# Nanobody variants against a bacterial plasmid stabilization protein

Target, a bacterial plasmid stabilization protein: MTHVRFAPEVPDELAEAVLWYEARRQGLGSEFLDEVQATLPLIGRHPRSFPRLQDVDATLEIRRALLARFPYALVFLVREDEARVLAVAHAKRRPGYWLSRVRR

Starting nanobody, numbered sequentially along the chain: QVQLVESGGGMVQPGGSLRLSCAASGFTFSDNLSAWVRRAPGKGPEWVSTILGSGDRTYYADSVKGRFTISRDNAKNTLYLQMNSLKPEDTALYYCARGSLLAIFRLLYRGDYWGQGTQVTVSS

This is the structural model for those sequences.
């Protein structure tokens, strides 16, 4: 089992997304958070079952878990005993905006 | 040892203003999410506003946006909610909540609250 951890920016990034949805409709932020929380154990159990990003440094194993109901992905770096979530990325955000988080 | 004490509620006429306060002890205010949640008579809990402890970012339910302002004073470990242009539908017991994102949404989802609340009544 791989341990799942967040990069320092991710808790606020997640909070912003959840609160954005909750502001639109009471309970919608909770649905978004539930999907994220359901996905994290899958990343920890089977990190390499998720597609690897091809447009990054080949020494970095970065993968992407798409959410089913929301236009977001969990972008994570895979290491031997850790999966580090680098971003809760909206589909319209600039690809790779999270790359500086790899070194943290 | 976490203590959350809400105050500042009362009775006001529609269009009036109130400022709610939430004093906290036993933890560092700047390191956590802080939120206001309300419960109207006969209804479940409703998220009102959140301020992120890592910055000055604030979020509001659409029903209060433009009328309510959340703020904090980290030196006094106190959270505030300035409520302007109050409407009868704002009548509720107001609670402050503090913790991680998960803890805040568990309070909303399960109905558990950390404080005793402060009553706001808006009546003509």
């Amino acid at each position: 089992m791989t341990h799942v951890r967040f990069a320092p920016e991710v808790p606020d990034e997640l909070a912003e997304a959840v609160l954005w949805y909750e502001a639109r409709r009471q309970g919608l932020g909770s649905e978004f958070l539930d999907e994220v929380q359901a996905t994290l154990p899958l990343i920890g159990r089977h990190p390499r079952s998720f597609p690897r990003l091809q447009d990054v440094d080949a020494t970095l194993e970065i993968r992407r878990a798409l959410l089913a109901r929301f236009p977001y992905a969990l972008v994570f770096l895979v290491r031997e005993d850790e999966a580090r979530v680098l971003a809760v990325a909206h589909a319209k955000r600039r690809p790779g905006y999270w790359l500086s988080r790899v070194r943290r | 040892q976490v203590q959350l004490v809400e105050s500042g509620g009362g009775m006001v006429q529609p269009g009036g203003s109130l400022r709610l306060s939430c004093a906290a002890s036993g933890f560092t205010f700047s390191d956590n999410l802080s939120a206001w949640v309300r419960r109207a008579p006969g209804k479940g809990p409703e998220w009102v506003s959140t301020i992120l402890g890592s910055g000055d970012r604030t979020y509001y339910a659409d029903s209060v946006k433009g009328r309510f302002t959340i703020s904090r004073d980290n030196a006094k470990n106190t959270l505030y909610l300035q409520m302007n242009s109050l409407k009868p539908e704002d009548t509720a017991l107001y609670y402050c909540a503090r913790g991680s994102l998960l803890a805040i949404f568990r309070l909303l989802y399960r109905g558990d609250y950390w404080g005793q609340g402060t009553q706001v009544t808006v009546s003509s």

None of these binders has been made or tested, and all structures and binding effects are predictions.

## CDR2 and CDR3 along the target's helices

Y59I scores below the starting design, which serves as the initial reference. In CDR2, Y59 hydrogen-bonds to target E16 and lies against both E16 and L19. Isoleucine has neither the hydroxyl nor the ring, a likely cause, though the variant's pose is uncertain.

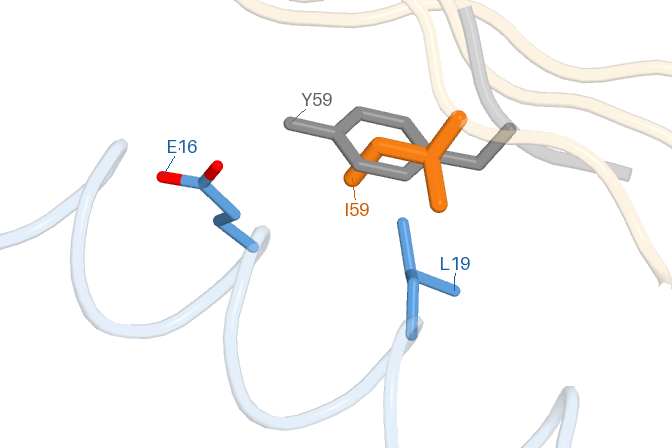
Y59I beside target E16 and L19, with the old side chain in gray, the new one in orange and target residues in blue. In every panel, a dashed line is a polar contact in that particular model; the description keeps to bonds found in a majority of the models.

L101W is predicted to bind more weakly. In CDR3, L101 sits on a hydrophobic patch formed by target L14, A15, V18 and L33. The variant has no reliable placement, but tryptophan may be too bulky for this spot.

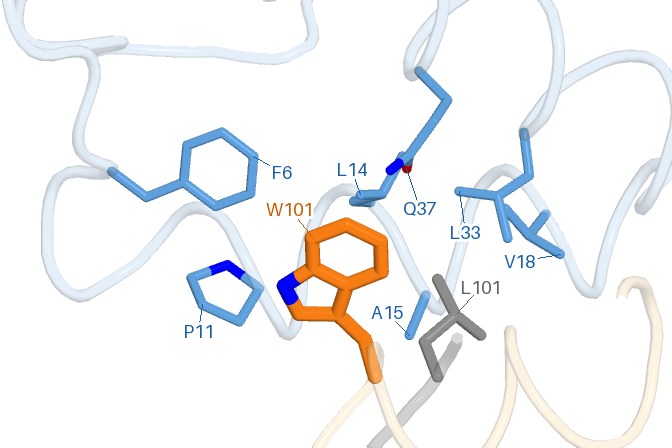
L101W among target L14, A15, V18 and L33.

T50W+L52R+L101K is predicted to be damaging. In the reference's CDR2, T50 rests on target L19 and L52 grazes target D12 and A15. The edits add bulk and charge, including a lysine where L101 meets the hydrophobic patch. With the new contacts unresolved, no single edit can be blamed.

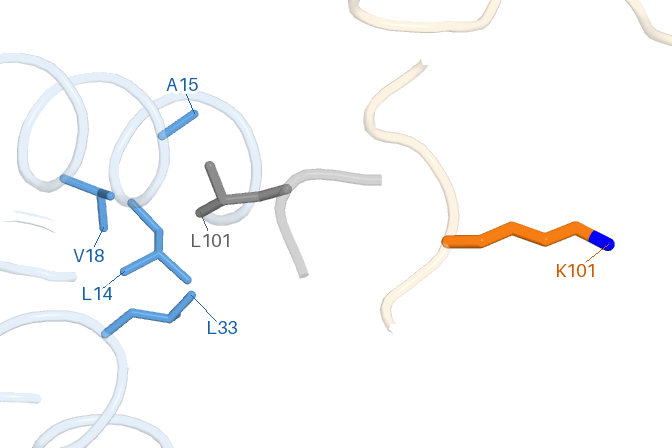
L101K, laid onto the reference pose, with target L14, A15, V18 and L33.

With T50V+Y59N+F105H, predicted binding is far weaker. All three original residues touch target L19, and F105 in CDR3 also covers target V18, E22 and S30. Replacing two large aromatics with smaller, more polar side chains plausibly erodes this packing, although the pose is unreliable and the effects cannot be separated.

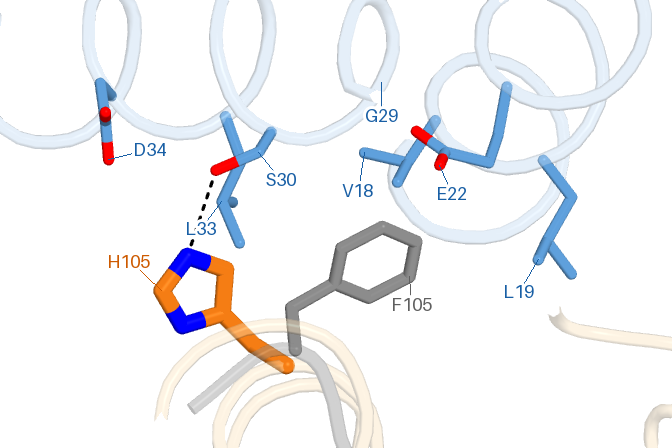
F105H near target V18, L19, E22 and S30.

F105K alone scores below the reference. Lysine could in principle pair with target E22, but no dependable pose emerges. A flexible, charged chain is probably a poor substitute for a ring lying on target V18 and L19.

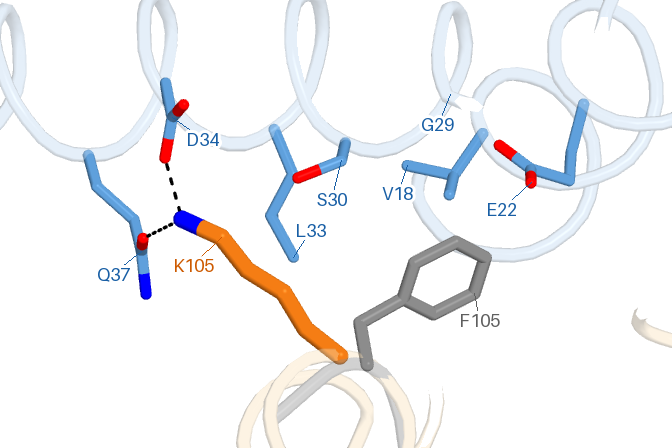
F105K with target V18, E22, S30 and L33.

R57Y is predicted to bind worse. In CDR2, R57 forms a salt bridge with target E16, which neutral tyrosine cannot do. Where the tyrosine settles is unclear, but the result suggests that positive charge suits this acidic stretch.

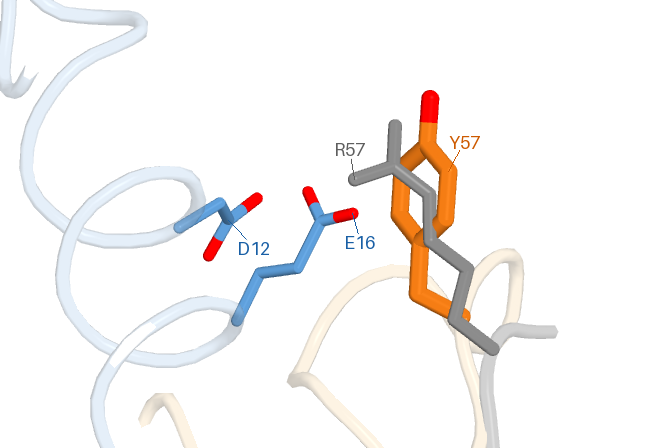
R57Y beside target D12 and E16.

## CDR3 and its surroundings

L101I is predicted to bind much more tightly and becomes the reference. Isoleucine keeps the contacts with target L14, A15 and V18 and trades target L33 for L19. The two side chains are equal in size, so the gain probably comes from shape: branching nearer the backbone may fit this helix face more snugly.

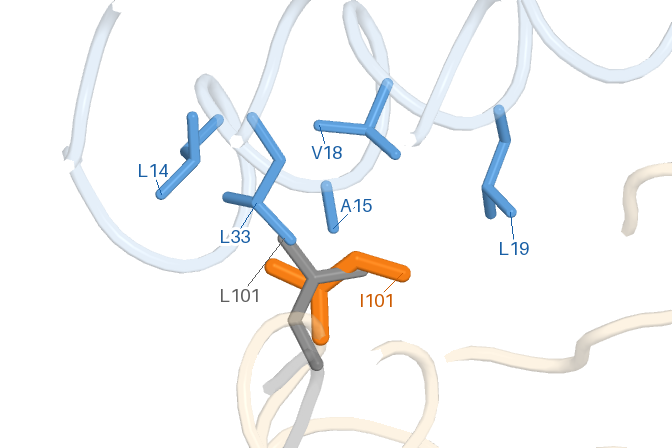
L101I among target L14, A15, V18, L19 and L33.

I101F scores far below the new reference, so I101 stays. The isoleucine's fit against target L14, A15, V18 and L19 gives way to an uncertain pose. Together with the tryptophan result, this suggests that the patch accommodates a compact aliphatic group better than an aromatic ring.

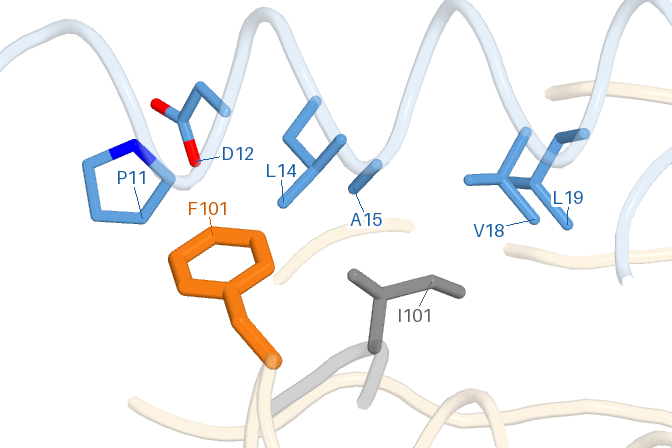
I101F with target L14, A15, V18 and L19.

L102V is predicted to be advantageous and is carried forward. In the reference, L102 only brushes target L33 and Q37, whereas the shorter valine settles against L33. Binder R110 also gains a salt bridge with target D34, so the benefit may partly reflect an adjustment of the CDR3 loop.

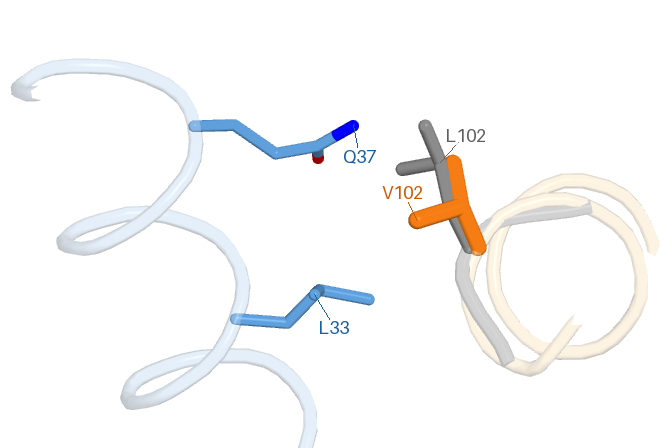
L102V beside target L33 and Q37.

G53H+I104L+Y109R scores above the reference, and all three edits are kept. In CDR3, Y109 lies against target E22, G27 and S30, hydrogen-bonding to E22 and the G27 backbone. R109 instead hydrogen-bonds to target S30 and takes over the salt bridge with target D34 from binder R110. Elsewhere, binder N32 gains a hydrogen bond to target D12. Positions 53 in CDR2 and 104 in CDR3 make no lasting target contact before or after. The arginine suits its acidic partner, but this design does not isolate its contribution.

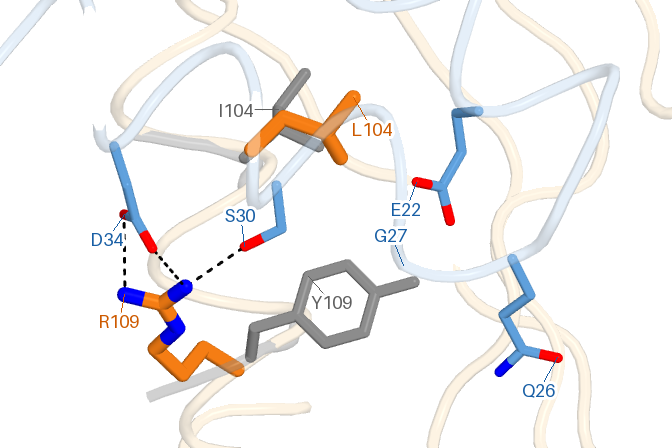
Y109R and I104L with target E22, G27, S30 and D34.

## Contacts from CDR1 and CDR3

N32L is predicted to be tolerated, scoring about level with the reference, which keeps N32. This CDR1 edit exchanges the hydrogen bond to target D12 for nonpolar contact with target P11, while binder L52 loses its packing against D12. The gain and the losses appear to cancel.

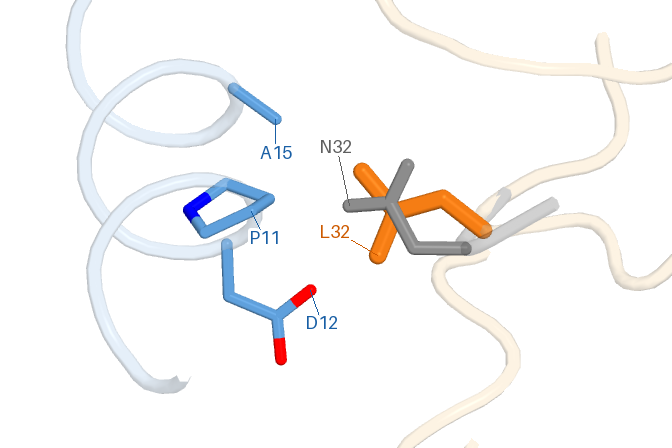
N32L near target P11, D12 and A15.

For F105Y, predicted binding is weaker. F105 now spans target V18, L19, E22, G29, S30 and L33. Tyrosine retains most of this and adds a hydrogen bond to E22, but loses L19. Accommodating the hydroxyl may shift the ring off a hydrophobic contact worth more than the new bond.

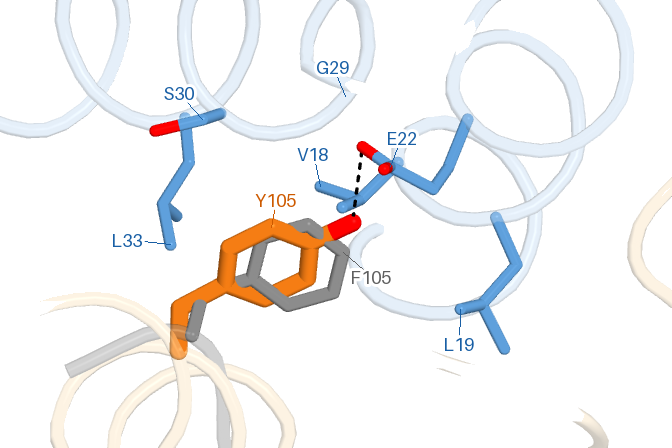
F105Y among target V18, L19, E22, G29, S30 and L33.

N32D+V102L+L104I scores below the reference. D32 loses the hydrogen bond to target D12, perhaps repelled by the like charge. L102 presses on target L33 and Q37, which V102 only skims in this reference, and position 104 still has no stable contact. Binder R57 also loses a salt bridge to target D12, and R109 its hydrogen bond to target S30. The added packing seems not to offset these polar losses, though each edit's share is unknown.

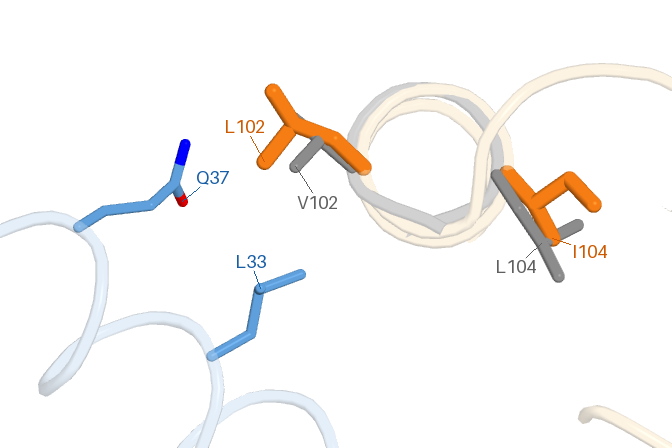
V102L and L104I with target L33 and Q37.

F105L is predicted to bind far worse. Leucine still reaches target V18, S30 and L33 but gives up L19, E22 and G29, and binder R109 no longer hydrogen-bonds to target S30. Hydrophobicity alone appears insufficient here, where the breadth of the phenyl ring lets one residue span two helical stretches.

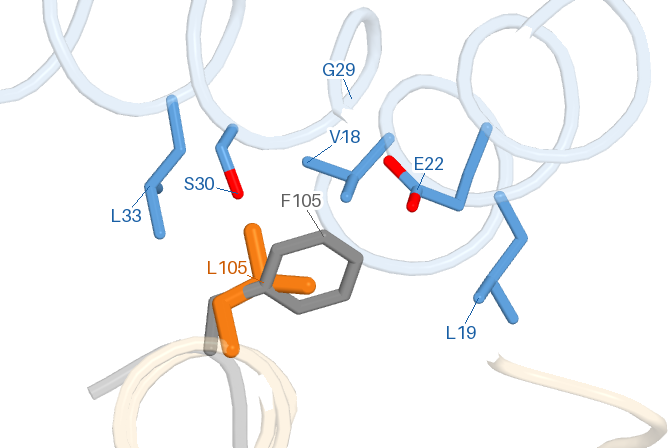
F105L with target V18, L19, E22, G29, S30 and L33.

N32S+H53G+R109G is predicted to be damaging. S32 does not maintain the bond to target D12, and G109 has no side chain to engage target S30 or D34. Position 53 makes no persistent contact either way. Binder L52 loses its packing on target D12, while framework D62 comes to rest on target R24. The result is consistent with a useful R109, but the other edits may contribute.

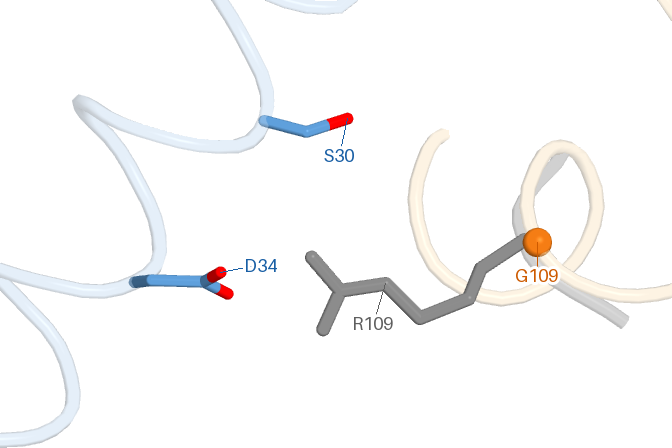
R109G beside target S30 and D34.

N32Y is predicted to bind more weakly. The hydrogen bond to target D12 disappears, and tyrosine finds no stable contact in return. That may be what separates it from leucine, which loses the same bond but reaches target P11.

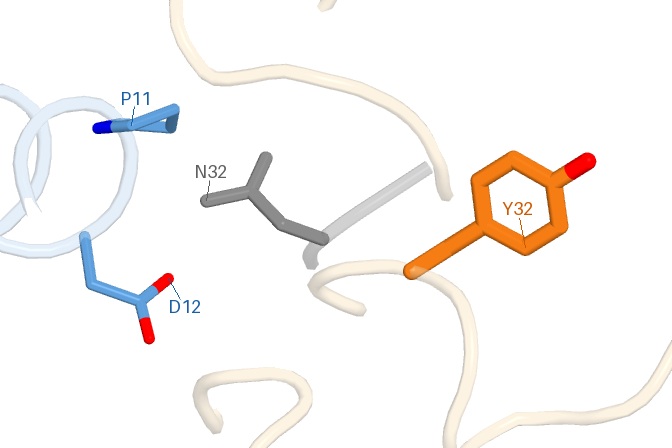
N32Y near target P11 and D12.

L33H, in the binder's CDR1, scores far below the reference. The leucine makes only glancing contact with target A15, whereas histidine sits against it, and binder H53 gains a hydrogen bond to target D12. However, D12 loses its bonds to binder N32 and R57, and target S30 loses its bond to R109. The histidine may nudge the binder out of a more favorable polar network.

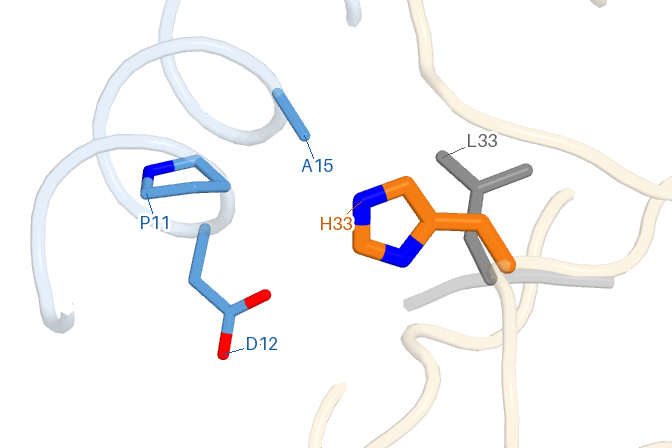
Binder edit L33H with target P11, D12 and A15.

## The whole interface

The best design in the series carries G53H+L101I+L102V+I104L+Y109R. It is predicted to bind far better than the starting design, and its interface is modelled with confidence.

Its sequence: QVQLVESGGGMVQPGGSLRLSCAASGFTFSDNLSAWVRRAPGKGPEWVSTILHSGDRTYYADSVKGRFTISRDNAKNTLYLQMNSLKPEDTALYYCARGSIVALFRLLRRGDYWGQGTQVTVSS

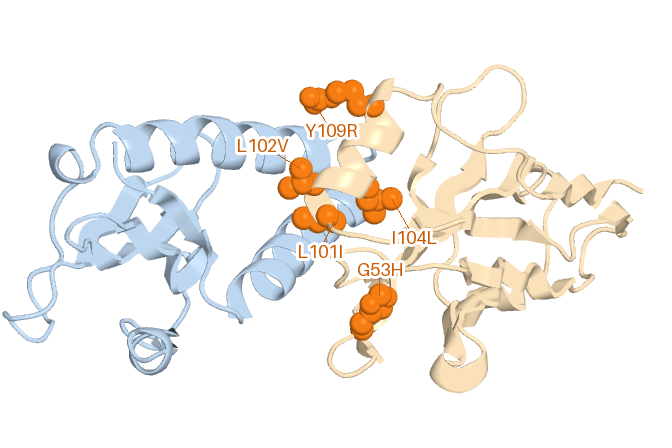
The whole final complex, with the target in pale blue, the binder in pale orange and side chains that differ from the start as orange spheres.

The predictions favor a closely fitted hydrophobic center supplied by CDR3. At binder position 101, isoleucine suits target L14, A15, V18 and L19 best of the residues tried. At 105, phenylalanine does best, stretching from target V18 and L19 across to L33. Valine is preferred to leucine at 102, although its final contact is marginal.

Around this center, they favor partners for the target's acidic residues: R57 for target D12 and E16, Y59 for E16 and nearby L19, and, on the evidence of combined edits only, R109 for target D34 and S30. Binder position 32 accepts asparagine or leucine. Framework P45 and E46 meet target Q26, and binder W47 and T50 cover target L19, though none of these is varied alone.

The changes to avoid, by these predictions, are aromatic bulk at 101, a smaller, charged or hydroxyl-bearing side chain at 105, loss of the charge at 57 or the tyrosine at 59, and tyrosine at 32 or histidine at 33 in CDR1.